Mutating a minibinder against a Demequina helix-turn-helix regulator

The surface we are looking at belongs to a helix-turn-helix transcriptional regulator from Demequina. It is built from helices and nearby loops, and it offers a patch of leucines, a tyrosine and a scattering of arginines. A minibinder of 64 residues covers it. The structures and binding effects that follow all come from computation, and experiments might tell a different story.

Here is the target: MPPRRTRPRDLGSDWPDRVVDDPAGEVARRIAVALRTATAGLSLRQVAEATGVNYTTVRDVLLGNTFGDSITISRLEIGLGVALWPADFTAAAARRRGVADDAEAP

And here is the starting binder: MSDRELARKLALEMAEMVREELENGEKPSLSKEEFAEVMAEFLGEDAINRLEEAVKRLMEERGY

A model of the two together, with the target as the first chain:
Amino acid sequence: MPPRRTRPRDLGSDWPDRVVDDPAGEVARRIAVALRTATAGLSLRQVAEATGVNYTTVRDVLLGNTFGDSITISRLEIGLGVALWPADFTAAAARRRGVADDAEAP
Amino acid sequence: MSDRELARKLALEMAEMVREELENGEKPSLSKEEFAEVMAEFLGEDAINRLEEAVKRLMEERGY
Repeated sequence: MPPRRTRPRDLGSDWPDRVVDDPAGEVARRIAVALRTATAGLSLRQVAEATGVNYTTVRDVLLGNTFGDSITISRLEIGLGVALWPADFTAAAARRRGVADDAEAP
Repeated sequence: MSDRELARKLALEMAEMVREELENGEKPSLSKEEFAEVMAEFLGEDAINRLEEAVKRLMEERGY
């Protein structure tokens, strides 16, 4: 039986209040925090109706239980009219990878 | 709002939405097992326990 997938929230401590060292985990944390801000004052029903994302998936992104795929994130962004993907962070992380020798990059 | 407060709020909202799906004759968005897993963190709160029991009863009545 395969193990359960690692959740974004499990990659750090005091999630989501502390930065996650793993870049993918930190992306998920930033998406969750941005989504929490964008949906403040809205119910799960309202978010699901506005975005076309089922409410169980909305909950899982908000809580860091899933990384969210590109289809999910784009539907959330378009439906809510906000940016969720942390583009500046991923661009900066990519540049650091090009300099550092300690990465496990190919 | 703290992460725990948000998780509790979302658990309540989810339970109400599952209850509504069942009452409307729709397939619930969570299986019995998935629903129990979500609610397990909040065992011991009277309002949450009552809602959880109502949802579980409806699932059993509807064959889920």

Let us walk along the binder's first helix. D3 forms salt bridges with target R9 and R36, and L6, A7 and L10 lie against target L63, with L10 also reaching L44, R59 and L62. Binder E13 hydrogen bonds to the backbone of target L44. Farther along, binder M14, M17 and E21 gather around target Y55, and E20 pairs with target R45. The binder's loop adds S29 and L30, and its second helix adds V38.

Each variant is made from the best design so far, which we call the template, and is compared with it. Mutations are always in the binder.

We begin with M17F+E33Y, which is predicted to impair binding. M17 lies against target L44, R45 and Y55, and phenylalanine keeps R45 and Y55 but lets go of L44. Position 33, in the second helix, has no lasting contact with the target as either residue. A rigid ring may fit these surroundings less easily than methionine, but we cannot separate the two mutations. The template stays.

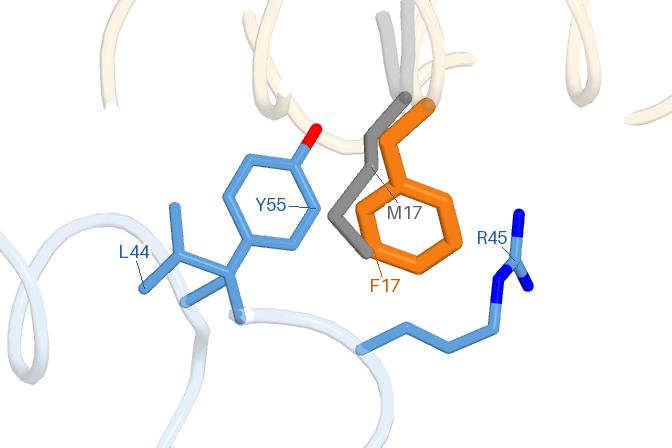
M17F beside target L44, R45 and Y55, with the old side chain in gray, the new one in orange and the target's residues in blue. Dashes in these pictures mark polar contacts in a single prediction; the text counts only contacts that most of the models share.

Next comes A7S+E37K, and predicted binding is about unchanged. Serine is nearly as small as alanine and rests on target L63 just as alanine does. Neither glutamate nor lysine at 37 steadily engages the target here, which may be why the charge reversal passes unnoticed. Neither mutation is carried forward.

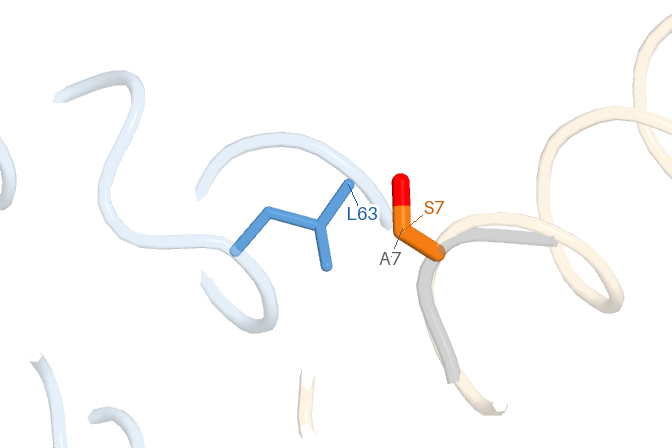
A7S next to target L63.

With D3E+L10I we get a far poorer predicted binder. In the template, D3 bridges to target R9 and R36 and leans on P16, while L10 sits among target L44, R59, L62 and L63. The variant cannot be placed reliably on the target, so we have no new contacts to read. Both mutations look conservative, yet glutamate carries the charge one carbon farther out, and isoleucine moves the branch next to the backbone. Shape probably matters at one or both sites, and we discard the pair.

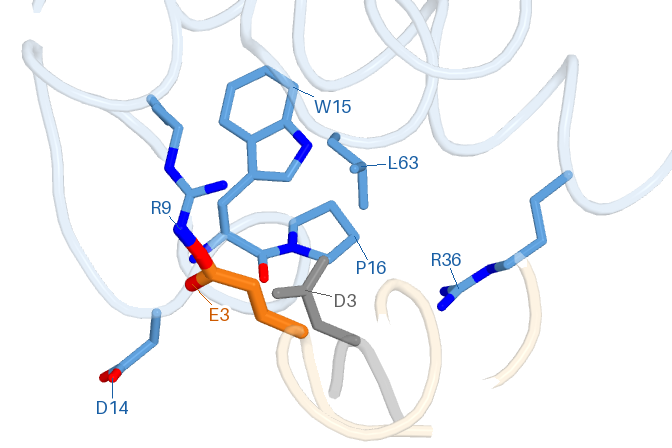
D3E among target R9, W15, P16, R36 and L63.

E13R+L30V underperforms in silico by a wide margin. Binder E13 ordinarily touches target S43 and hydrogen bonds to the L44 backbone, and L30 rests on target T56. After the change, no dependable binding arrangement emerges. Arginine cannot accept a hydrogen bond as a carboxylate does, and it brings positive charge toward an arginine-rich surface. That is a plausible cause, though the shorter valine may contribute. We keep the starting design.

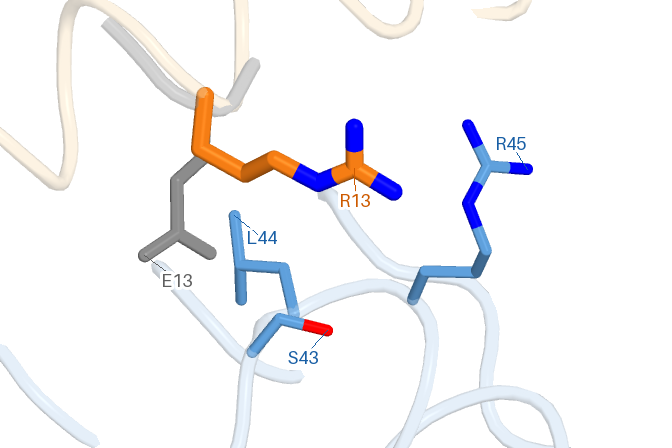
E13R, with the variant overlaid on the template's pose, near target S43, L44 and R45.

Now take M17L+V38A, which is predicted to improve binding. Leucine at 17 holds on to target R45 and Y55 and gives up L44. Alanine at 38 only grazes target R59, where valine sits against it. Elsewhere, binder L6 leaves target L63 and binder M14 leaves target Y55. These are all losses, so the contacts do not explain the gain, and neither mutation can claim it alone. This variant becomes the template.

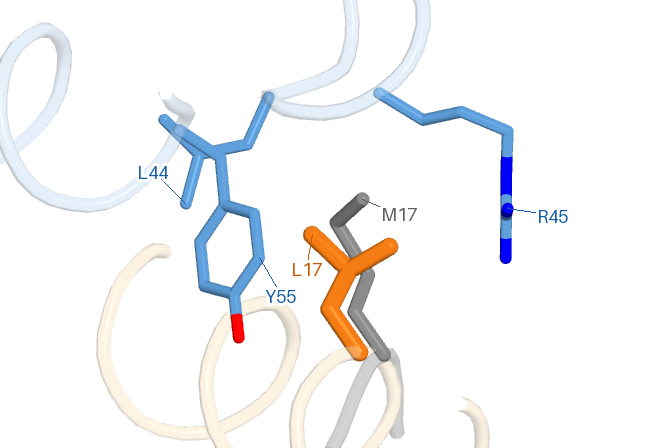
M17L with target L44, R45 and Y55.

From there, L17F+L30A makes little difference to predicted binding. Phenylalanine meets target R45 and Y55 as leucine does. In the loop, A30 gives up target T56 and instead touches Y55, with a backbone hydrogen bond to it. Binder L6 and M14 regain target L63 and Y55 respectively, but binder E34 comes close to target D60, acid against acid. The gains and costs may simply cancel, and the template is unchanged.

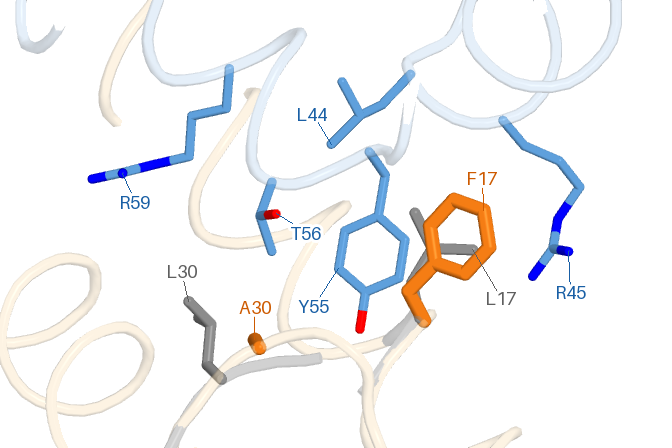
L17F+L30A with target L44, R45, Y55, T56 and R59.

D3Y+A7I is predicted to impair binding severely. Tyrosine has no charge to offer target R9 and R36, the partners of D3, and isoleucine adds bulk where a small alanine faces target L63. The modelled complex is too uncertain to show what either new residue does. Lost charge pairing, crowding or both could be responsible, and we leave these mutations behind.

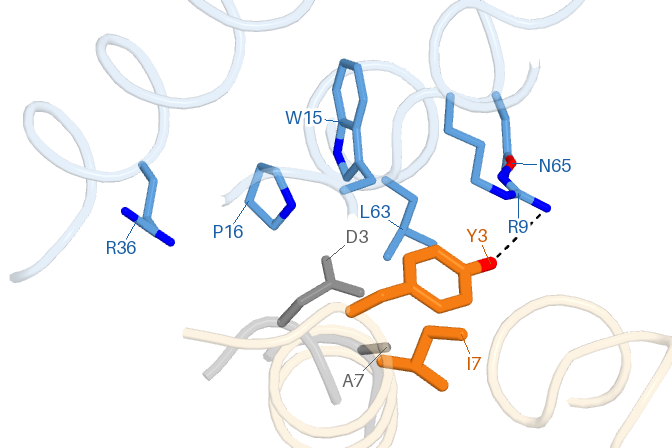
D3Y+A7I amid target R9, W15, P16, R36, L63 and N65.

The variant D3W+L17W is a much poorer predicted binder. W3 spreads over target R9, W15, P16 and L63 and hydrogen bonds to the L63 backbone, but the salt bridges to R9 and R36 are gone. W17 keeps target R45 and Y55. Around them, binder M1 gains a backbone hydrogen bond to target R36, and binder L6 and M14 pick up target L63 and Y55, while binder E13 and E21 stop nestling against target L44 and Y55. The new contacts seem not to repay what is lost, although either tryptophan could be at fault. The template stands.

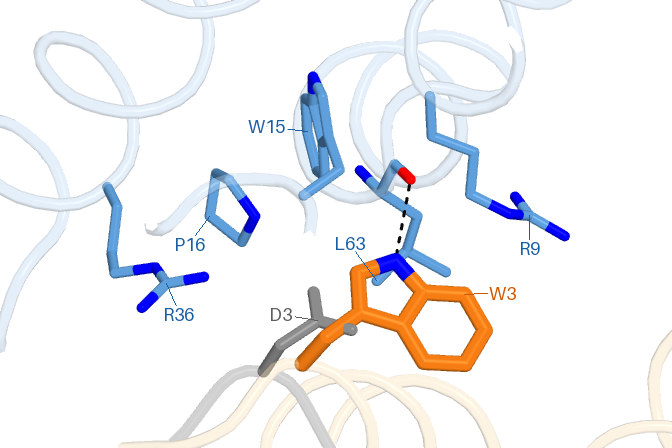
D3W with target R9, W15, P16, R36 and L63.

M14V, on its own, outperforms the template in silico. The methionine, in the middle of the first helix, lies against target R59 at this stage, whereas valine lies against target Y55. Here we can credit a single mutation. A likely reason is that a compact hydrophobic side chain meets the tyrosine ring with less flexibility to lose than methionine has. V14 joins L17 and A38 in the template.

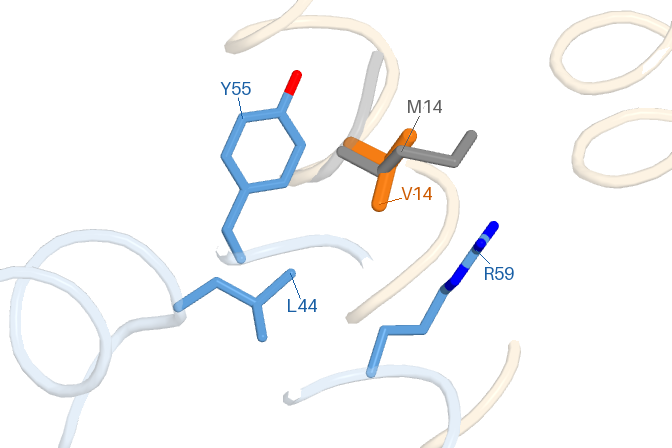
M14V near target L44, Y55 and R59.

For E13S+S29G, the prediction is greatly impaired binding, with no trustworthy placement on the target. In the template, E13 touches target S43 and L44 and hydrogen bonds to the L44 backbone, and S29 touches target Y55. Serine at 13 is probably too short to reach that backbone, while glycine at 29 removes a side chain and may loosen the loop. Both variants that replace E13 fare badly, though each has a second mutation. We keep neither change.

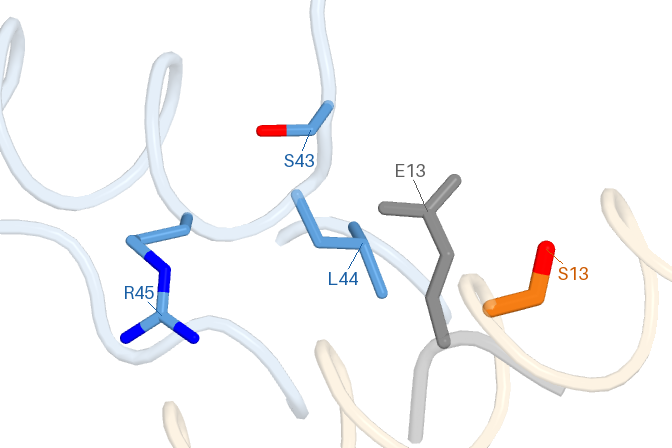
E13S, with the variant superimposed on the template's pose, beside target S43, L44 and R45.

L30I performs about level with the template in silico. Isoleucine only brushes target T56, where leucine rests against it, and binder L6 recovers its contact with target L63. This loop position seems to tolerate a change in branching without profiting from it, so L30 stays.

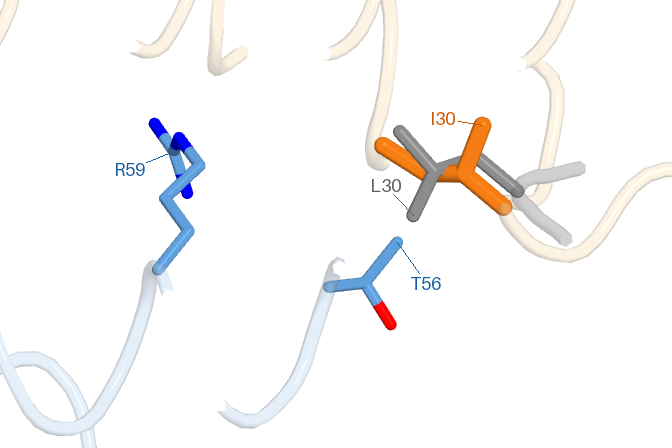
L30I beside target T56 and R59.

Then we have L10D+L17R, a far poorer predicted binder. L10 normally sits among target L44, R59, L62 and L63, and L17 against target R45 and Y55, but the variant finds no convincing position. Burying an aspartate among leucines would mean stripping water from a charge, and an arginine at 17 could be repelled by target R45. Either might be enough, and the pair is dropped.

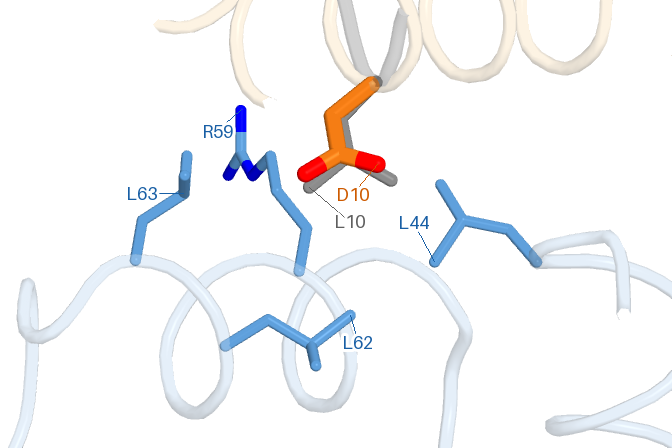
L10D, with the variant placed in the template's pose, among target L44, R59, L62 and L63.

L6Q underperforms heavily in silico. Glutamine still lies against target R36, as leucine does, so at the site itself little seems to happen. But look one helical turn away, where binder D3 loses its salt bridge to that same arginine. We can infer that leucine supports the aliphatic stem of R36 and holds its charged tip near D3, a job that a polar side chain does less well. The template keeps L6.

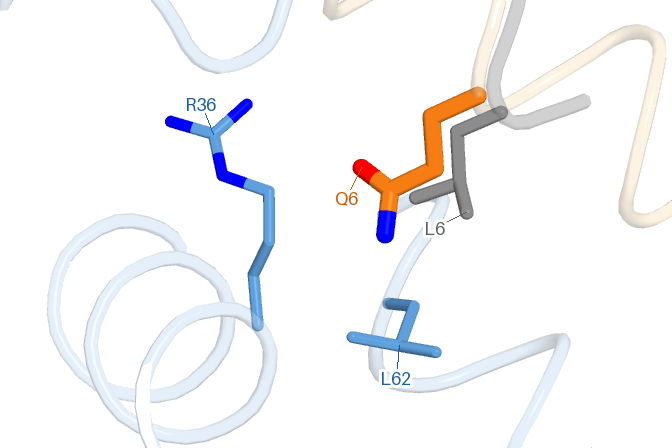
L6Q with target R36 and L62.

A7S+E21W is predicted to impair binding sharply. In the template, A7 makes only glancing contact with target L63, while E21 both lies against target Y55 and hydrogen bonds to it. The variant gives no reliable complex. Since A7S was tolerated in an earlier pairing, suspicion falls on the tryptophan, which replaces a hydrogen bond acceptor with a bulky ring, though it is not tested alone. Both mutations are set aside.

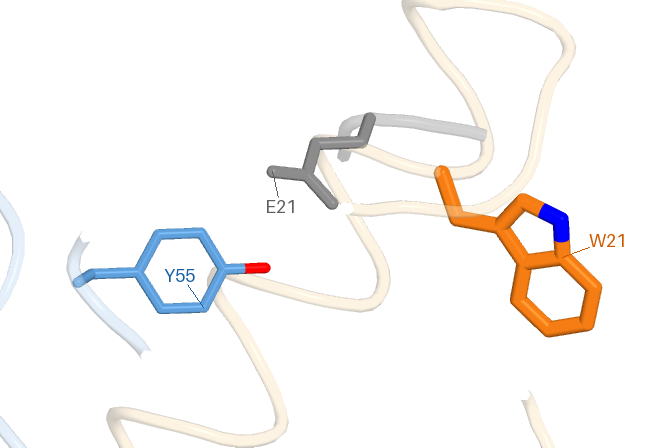
E21W, with the variant overlaid on the template's pose, next to target Y55.

L10T gives a much poorer predicted binder. Leucine's contacts with target L44, R59, L62 and L63 give way to no well-defined binding mode at all. Threonine is shorter, polar and branched at the backbone, and probably cannot fill this hydrophobic patch. The earlier changes at 10 came with partners, but this one shows that replacing L10 can by itself undo the modelled interface. Leucine remains.

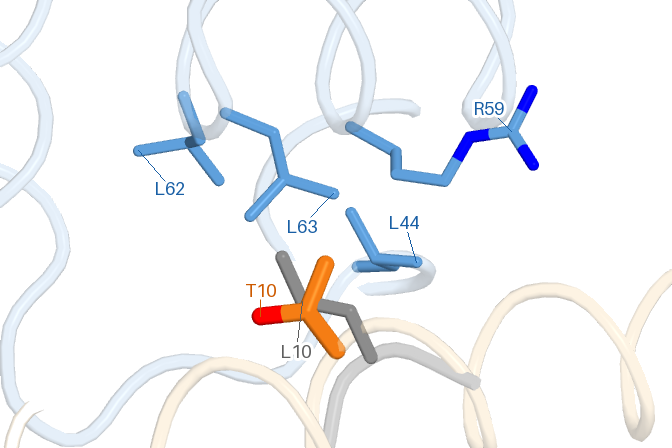
L10T, with the variant superimposed on the template's pose, among target L44, R59, L62 and L63.

R19K+L30M is a better predicted binder. Position 19, on the first helix, has no persistent target contact as arginine or as lysine. Methionine at 30 keeps leucine's contact with target T56 and extends to R59, plausibly because its unbranched chain can lie along the arginine's stem. That makes L30M the likelier contributor, but no variant isolates it. Both mutations are carried forward.

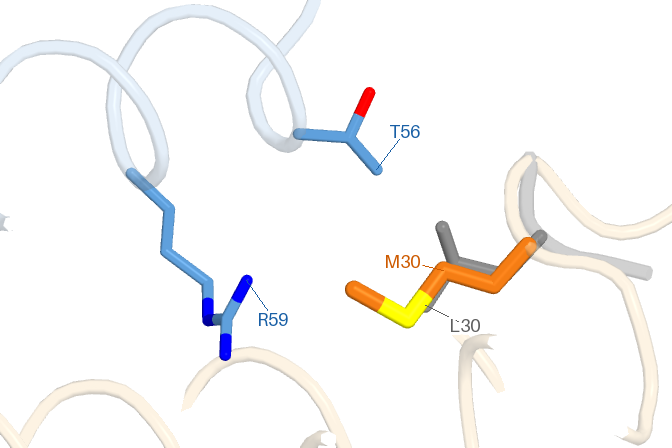
L30M beside target T56 and R59.

That variant is the best design overall, and this is its sequence: MSDRELARKLALEVAELVKEELENGEKPSMSKEEFAEAMAEFLGEDAINRLEEAVKRLMEERGY

It carries M14V+M17L+R19K+L30M+V38A and far outperforms the starting design in silico, with a confidently predicted interface. Its modelled complex also shows a salt bridge from binder E37 to target R4.

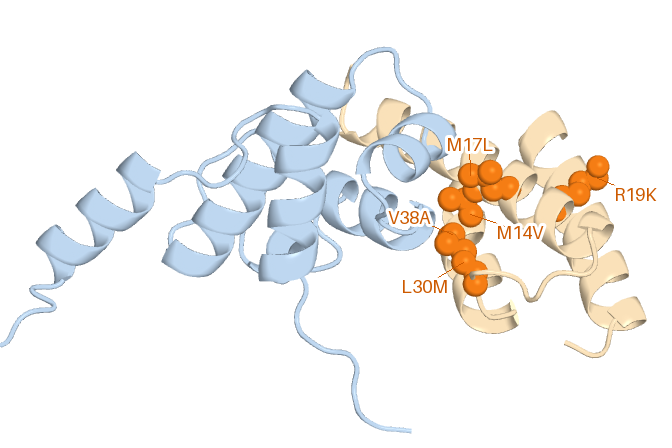
The whole final complex, with the target in pale blue, the binder in pale orange and the side chains that differ from the start as orange spheres.

So what does this target want from a binder? The predictions favor a first helix with leucine at 10, seated among target L44, R59, L62 and L63, and leucine at 6 against target R36. Single mutations support both choices. They also favor aspartate at 3 for target R9 and R36, glutamate at 13 for the target's L44 backbone, and glutamate at 21 for target Y55, although that evidence comes from paired mutations. Binder E20 pairs with target R45 in both the starting and final designs, but is never varied.

Around target Y55, the predictions favor modest aliphatic side chains, with valine at 14 and leucine at 17, the latter arriving together with alanine at 38. Aromatic residues at 17 bring no evident benefit. Loop position 30 is more forgiving, and the best design has a methionine there that spans target T56 and R59.

What the predictions disfavor is a polar residue at 6 or 10, and variants that trade away the acids at 3, 13 or 21 or point new positive charge at the region around target R45. Extra contacts from a large ring are no assurance of better predicted binding on this surface.